Student: The target is serine/threonine-protein kinase pim-3-like, from Passeriformes.

Target sequence: MERAECCRDLWHLLEAGGFLPEPVARGLFRQVLQAVRHCTSRGVLHRDIKAENVLVDLATGDVKLIDFGCGTILQDTFYTTMAGTREYYPPEWILFGCYHGQPATIWSLGILLHHLVCGHLPFRTREDIVRGQLFFPPRVSQGGDRKKATVIPASMNNSPQGFPPFG

Starting binder: MSNEDEDEDEYEADALELIIEFYEEQIEYFKEEISKEESFLKTANDPEEKKRVKERLKIWKAVLKATKNYAKSTKKELKKVKK

Predicted complex (target, then binder):
Amino acid sequence: MERAECCRDLWHLLEAGGFLPEPVARGLFRQVLQAVRHCTSRGVLHRDIKAENVLVDLATGDVKLIDFGCGTILQDTFYTTMAGTREYYPPEWILFGCYHGQPATIWSLGILLHHLVCGHLPFRTREDIVRGQLFFPPRVSQGGDRKKATVIPASMNNSPQGFPPFG
Amino acid sequence: MSNEDEDEDEYEADALELIIEFYEEQIEYFKEEISKEESFLKTANDPEEKKRVKERLKIWKAVLKATKNYAKSTKKELKKVKK
């Protein structure tokens, strides 16, 4: 019971206007990469990797992917139907109406990483994705609020450096 | 620039550096996949196989270009933060 109450998805963990310090984000993101590799090894393409679908156990720092409702069987050929969240769509889908599982997944992971460490999504529109037009809001909003690092338990700060390659 | 602005710039620089690290690793991965496809194209004999490989290359090259643009834009932002 108590451990279930200690779980948060990454979207709620960030709180409004928050972001994760680099060491914490690196550690959580490495676990997301491991979870994605597990899905790939099981022949599963998640297709909706985003902060809302990454659950963190705050007592242990352990991460898992949730909500496979957009998922499908991993295949070596192109996909011609898209699922998941518009802001995470890969540029090849927008340009050509098709995508390959691995590069589309890698793209969504980059969007997730940006959200975790910057506290906002990098692209607002499909055109911005294609053009590479990043969105960087001002640090001081019209309401005077500044983004702040989310307070995170110390157990989540002790993560290995670097990103293992996809394989 | 105040001390508070300098602390915030450090967090932003760390964030942008992590993003750049990730995308530069993925750029190298995409270059390797493109190289594999280009090598396969040189040895393929079947015209339909060649057509499919060329279509895959179009996708891989578009992903690489978008990823390079993202990394370039992030590096420009990093320069602004470090000034």

Tutor: All structures and binding changes here are computed predictions, not observations.

Student: Does the binder variant E8->Q, Y29->V, E77->D gain or lose affinity?

Tutor: It loses a lot of predicted affinity. Y29 hydrogen-bonds to target Q102 and lies against I106, whereas valine hardly reaches the surface. The shorter D77 gives up target F136, and position 8 stays peripheral. Lost reach is a likely cause, though the mutations can't be separated.

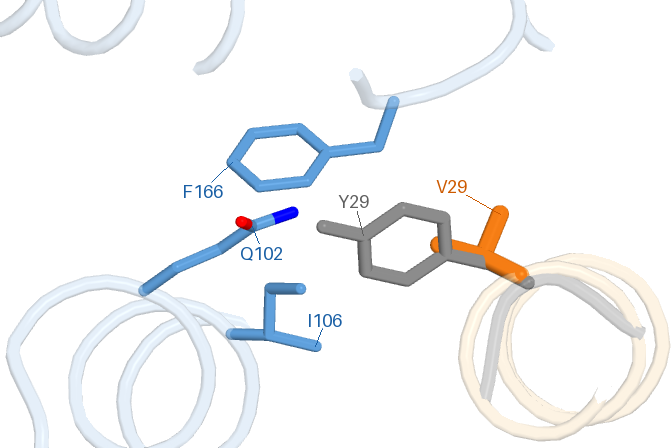
Y29->V near target Q102, I106 and F166, with the old side chain gray, the new one orange and target residues blue. These views use one predicted model apiece and draw its polar contacts as dashes; the description keeps to bonds found in a majority of the models.

Student: Where does D14->A, L18->F, I59->L stand relative to the parent sequence?

Tutor: About level in predicted binding. F18 keeps leucine's contacts with target E22, R26, L113 and F163 and adds A25 and V117, while A14 mostly lets go of E22. L59 trades target F78 for F96 and Y99. Both hydrophobic swaps seem tolerated.

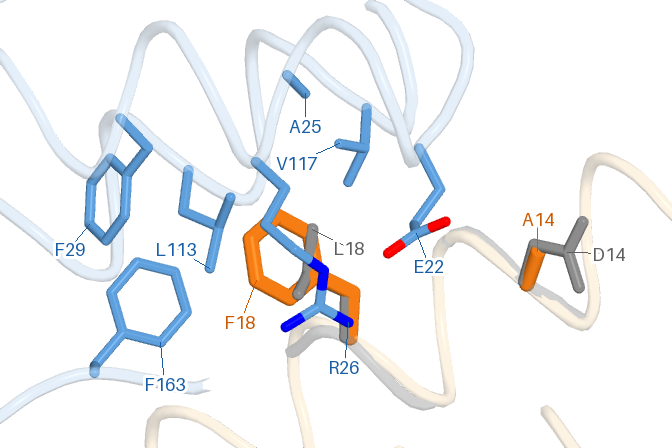
L18->F and D14->A beside target E22, R26, L113 and F163.

Student: Is binding lost with E8->W and A62->W?

Tutor: Yes, predicted binding falls sharply. No reliable pose emerges, so the new contacts are unknown. E8 only grazes target R146, but A62 sits against F96, where tryptophan may not fit.

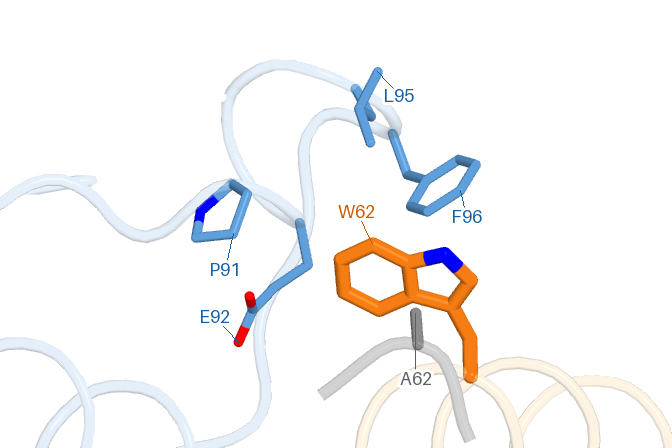
A62->W with target P91, E92, L95 and F96.

Student: Does D14->Y, F30->L, I59->L raise or lower affinity?

Tutor: It lowers predicted affinity greatly. F30 rests on target P103 and I106, while leucine makes no lasting contact, and neighboring binder Y29 loses its packing on Q102. Y14 only brushes target E22. L59 again leaves target F78, but it appeared in a neutral variant, so suspicion falls more on the other mutations.

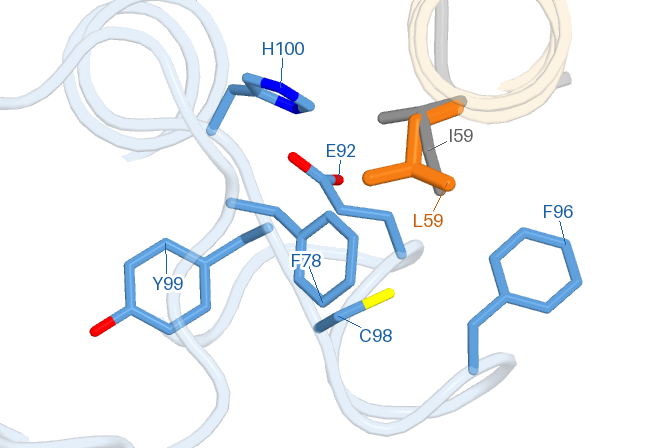
I59->L among target F78, E92, F96, C98 and Y99.

Student: How does E12->H with R56->F compare?

Tutor: It comes out ahead in predicted binding and becomes the parent sequence. H12 gives up a salt bridge to target R139 but lies against both R139 and F136. On the second helix, R56 barely reaches target F78, whereas F56 meets H100, to which binder W60 now hydrogen-bonds. Either new ring could be responsible.

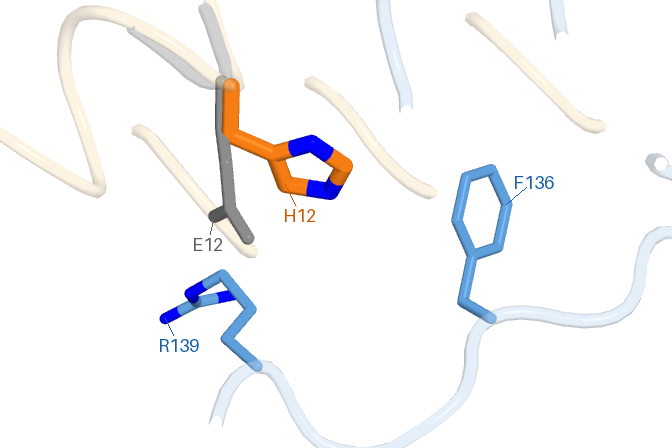
E12->H beside target F136 and R139.

Student: Do E21->Q and E25->L cost any binding?

Tutor: No, predicted binding is essentially preserved. Q21 loses the salt bridge to target R26 but stays on F163. L25 extends from target F163 to P165 and F166. The changes may offset each other, or both matter little.

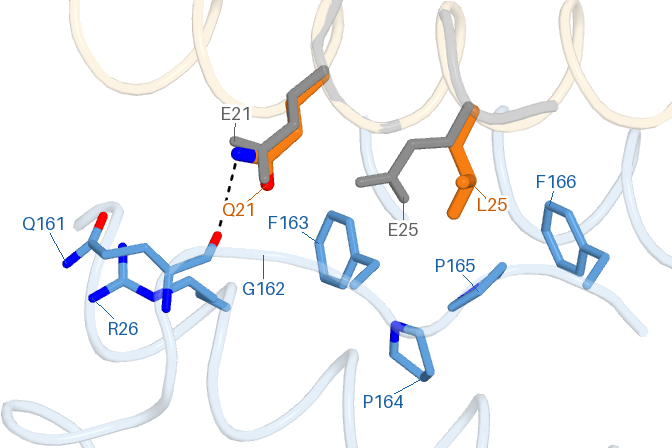
E21->Q and E25->L near target R26, F163, P165 and F166.

Student: Does affinity rise or fall with L16->I, N69->S, Y70->T?

Tutor: Neither; predicted affinity barely moves. I16 slips off target F136, and position 69 remains marginal. T70 keeps target F123 and L134 but loses W107, P122 and the hydrogen bond to H114. Binder Y23 now bonds to H114 instead, which may compensate.

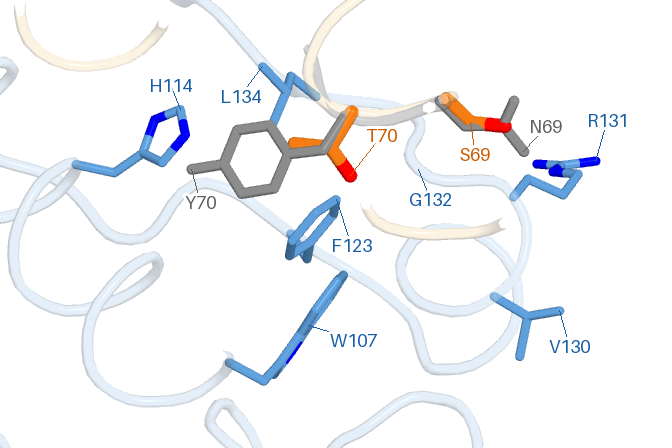
Y70->T and N69->S near target W107, H114, F123, G132 and L134.

Student: Where does L18->R, F56->Q, W60->T stand?

Tutor: Far behind the parent sequence in predicted binding. R18 forms a salt bridge with target E22, but approaches the positive R26 and abandons L113 and F163. Q56 still touches target H100, while T60 loses tryptophan's hold on H100 and P103. The new ion pair probably can't repay the repulsion and lost packing.

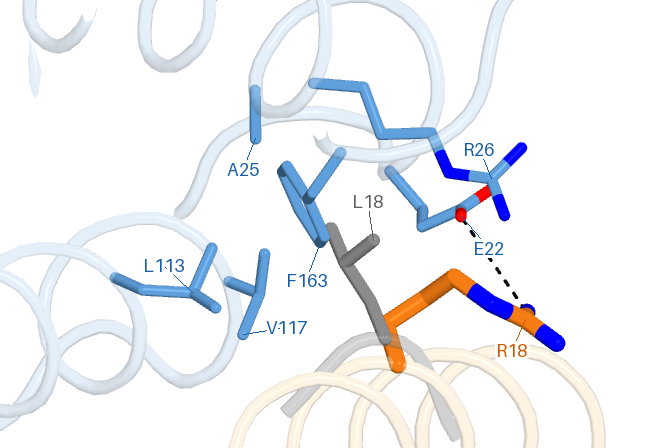
L18->R among target E22, R26, L113 and F163.

Student: Is binding lost with E8->I, Y23->L, Y70->W?

Tutor: No, predicted binding improves, and this becomes the parent sequence. W70 gives up target H114 and P122, keeps W107, F123 and L134, and adds G110 and I111. Y23 previously touched target G110, while L23 makes no stable contact, and position 8 stays at the edge. The smaller leucine may make room for the indole, but no mutation is isolated.

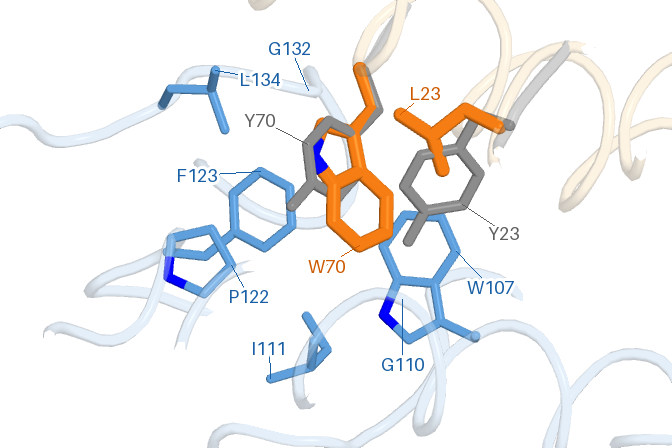
Y70->W and Y23->L near target W107, G110, I111, F123 and L134.

Student: Does D9->Y with S73->M gain or lose affinity?

Tutor: Neither, by prediction. Y9 exchanges a salt bridge with target R139 for packing on H120, P137 and K147, and binder Y11 shifts from target F19 and P21 toward C118 and H120. M73 keeps target L134 but loses serine's hydrogen bond to the G132 backbone. These look like even trades.

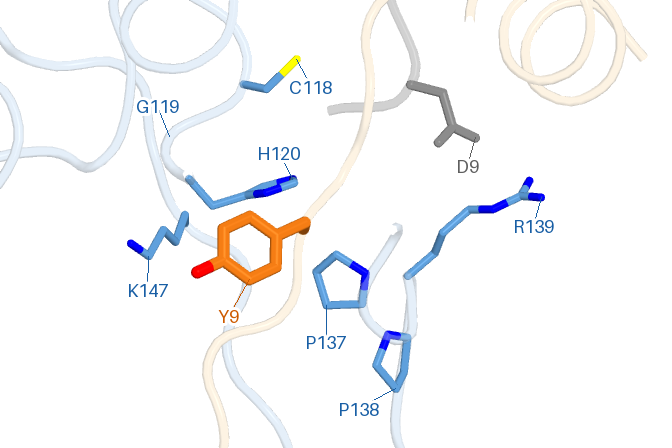
D9->Y near target H120, P137, R139 and K147, with the old binder overlaid on the new pose.

Student: How does L18->I with K58->L compare?

Tutor: Roughly level in computed binding. I18 swaps target F163 for V117 while keeping E22, R26 and L113, so this site seems to accept various hydrophobic shapes. L58 lies on target F96, much as lysine's carbon chain does.

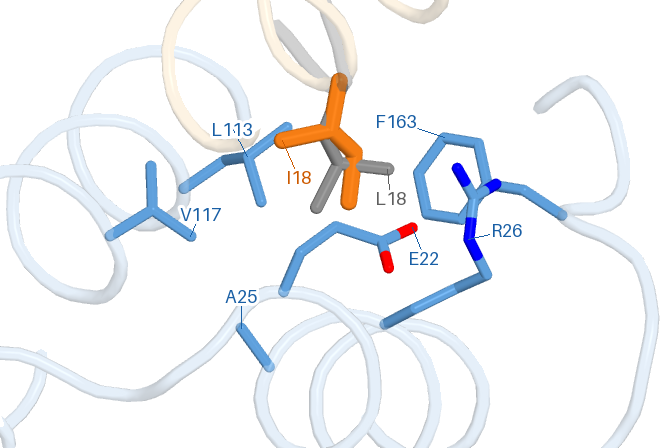
L18->I beside target E22, R26, L113, V117 and F163.

Student: Does binding suffer with F22->K, E25->L, A66->R?

Tutor: Yes, predicted binding drops steeply. F22 fills a hydrophobic pocket of target F29, L109, G110, L113 and F163. Lysine keeps only part of it and brings positive charge near R26, a plausible cause. L25, tolerated earlier, now just skims target P165. R66 keeps target P91 and W107 and hydrogen-bonds to the V130 backbone, though its bulk could also hurt.

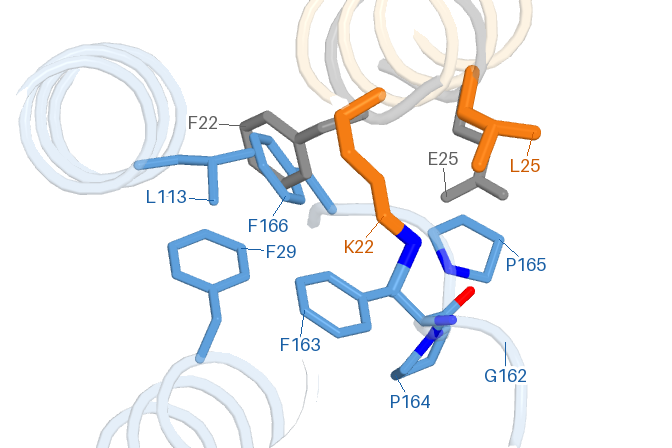
F22->K and E25->L near target F29, L113, F163 and P165.

Student: Does D5->E, Y11->K, D14->P raise or lower affinity?

Tutor: Predicted affinity is about unchanged. K11 loses tyrosine's contacts with target F19, P21 and A149, E5 loses a faint touch on R146, and P14 stays against E22. Even helix-disrupting proline is tolerated, suggesting this end of the first helix contributes little.

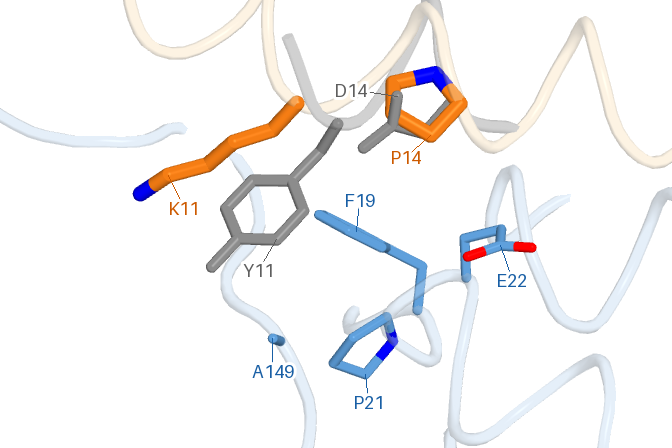
Y11->K and D14->P near target F19, P21, E22 and A149.

Student: Where does I8->W, E21->H, N69->D stand?

Tutor: Level with the parent sequence in predicted binding. W8 reaches target R139, where I8 only grazes K147. H21 keeps target F163 without the R26 salt bridge, and position 69 remains marginal. Tolerance of W8 here points toward A62->W in the earlier loss, although the parent sequence differs.

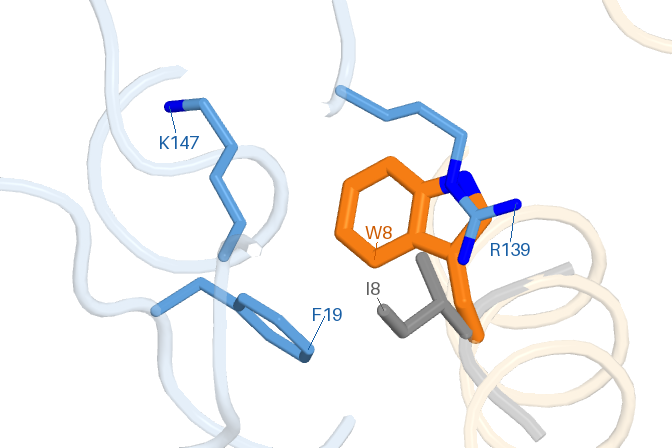
I8->W near target F19, R139 and K147.

Student: Is binding lost with F22->M, F56->Y, K58->D?

Tutor: Yes, predicted binding declines. M22 keeps target F29, G110 and L113 but loses L109 and F163. Y56 adds target F78, yet binder W60 loses its hold on H100. The short D58 hardly reaches target F96. Any of these could contribute.

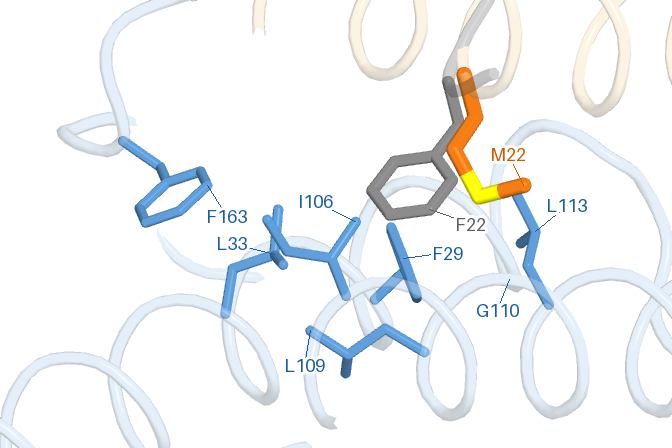
F22->M among target F29, L109, G110, L113 and F163.

Student: Which design is best overall?

Tutor: The one carrying E8->I, E12->H, Y23->L, R56->F and Y70->W. It is predicted to bind far better than the start, with a confidently modelled interface.

Final binder: MSNEDEDIDEYHADALELIIEFLEEQIEYFKEEISKEESFLKTANDPEEKKRVKEFLKIWKAVLKATKNWAKSTKKELKKVKK

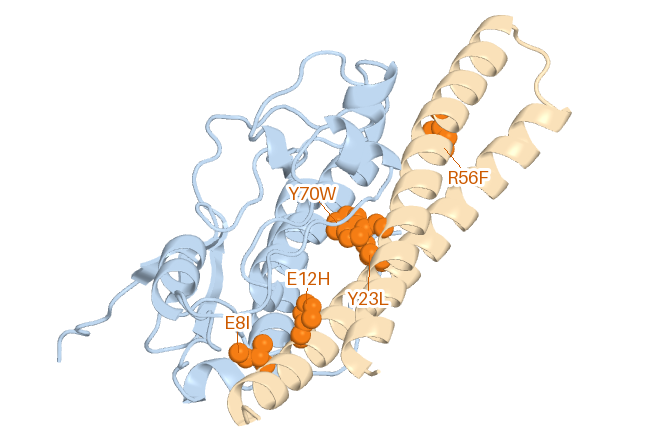
The final complex, with the target pale blue, the binder pale orange and side chains that differ from the start as orange spheres.

Student: What does this target want from a binder?

Tutor: The predictions favor hydrophobic packing from both helices, though the grouped mutations make each assignment an inference. On the first helix, they favor phenylalanine at 22 in the pocket around target F29 and L113, a hydrophobic residue at 18, and aromatics at 29 and 30 over target Q102, P103 and I106. On the second, they favor F56 and W60 at target H100, isoleucine or leucine at 59, and a small residue at 62. Binder H12 against target F136 and R139, and W70 near target W107 together with L23, each belong to a predicted gain.

The salt bridges from binder positions 9, 12 and 21 look dispensable, and positions 5, 8, 11 and 69 appear permissive. The predictions argue against positive charge at 18 or 22 near target R26, bulk at 62, and shrinking the aromatics at 22, 29, 30 and 60.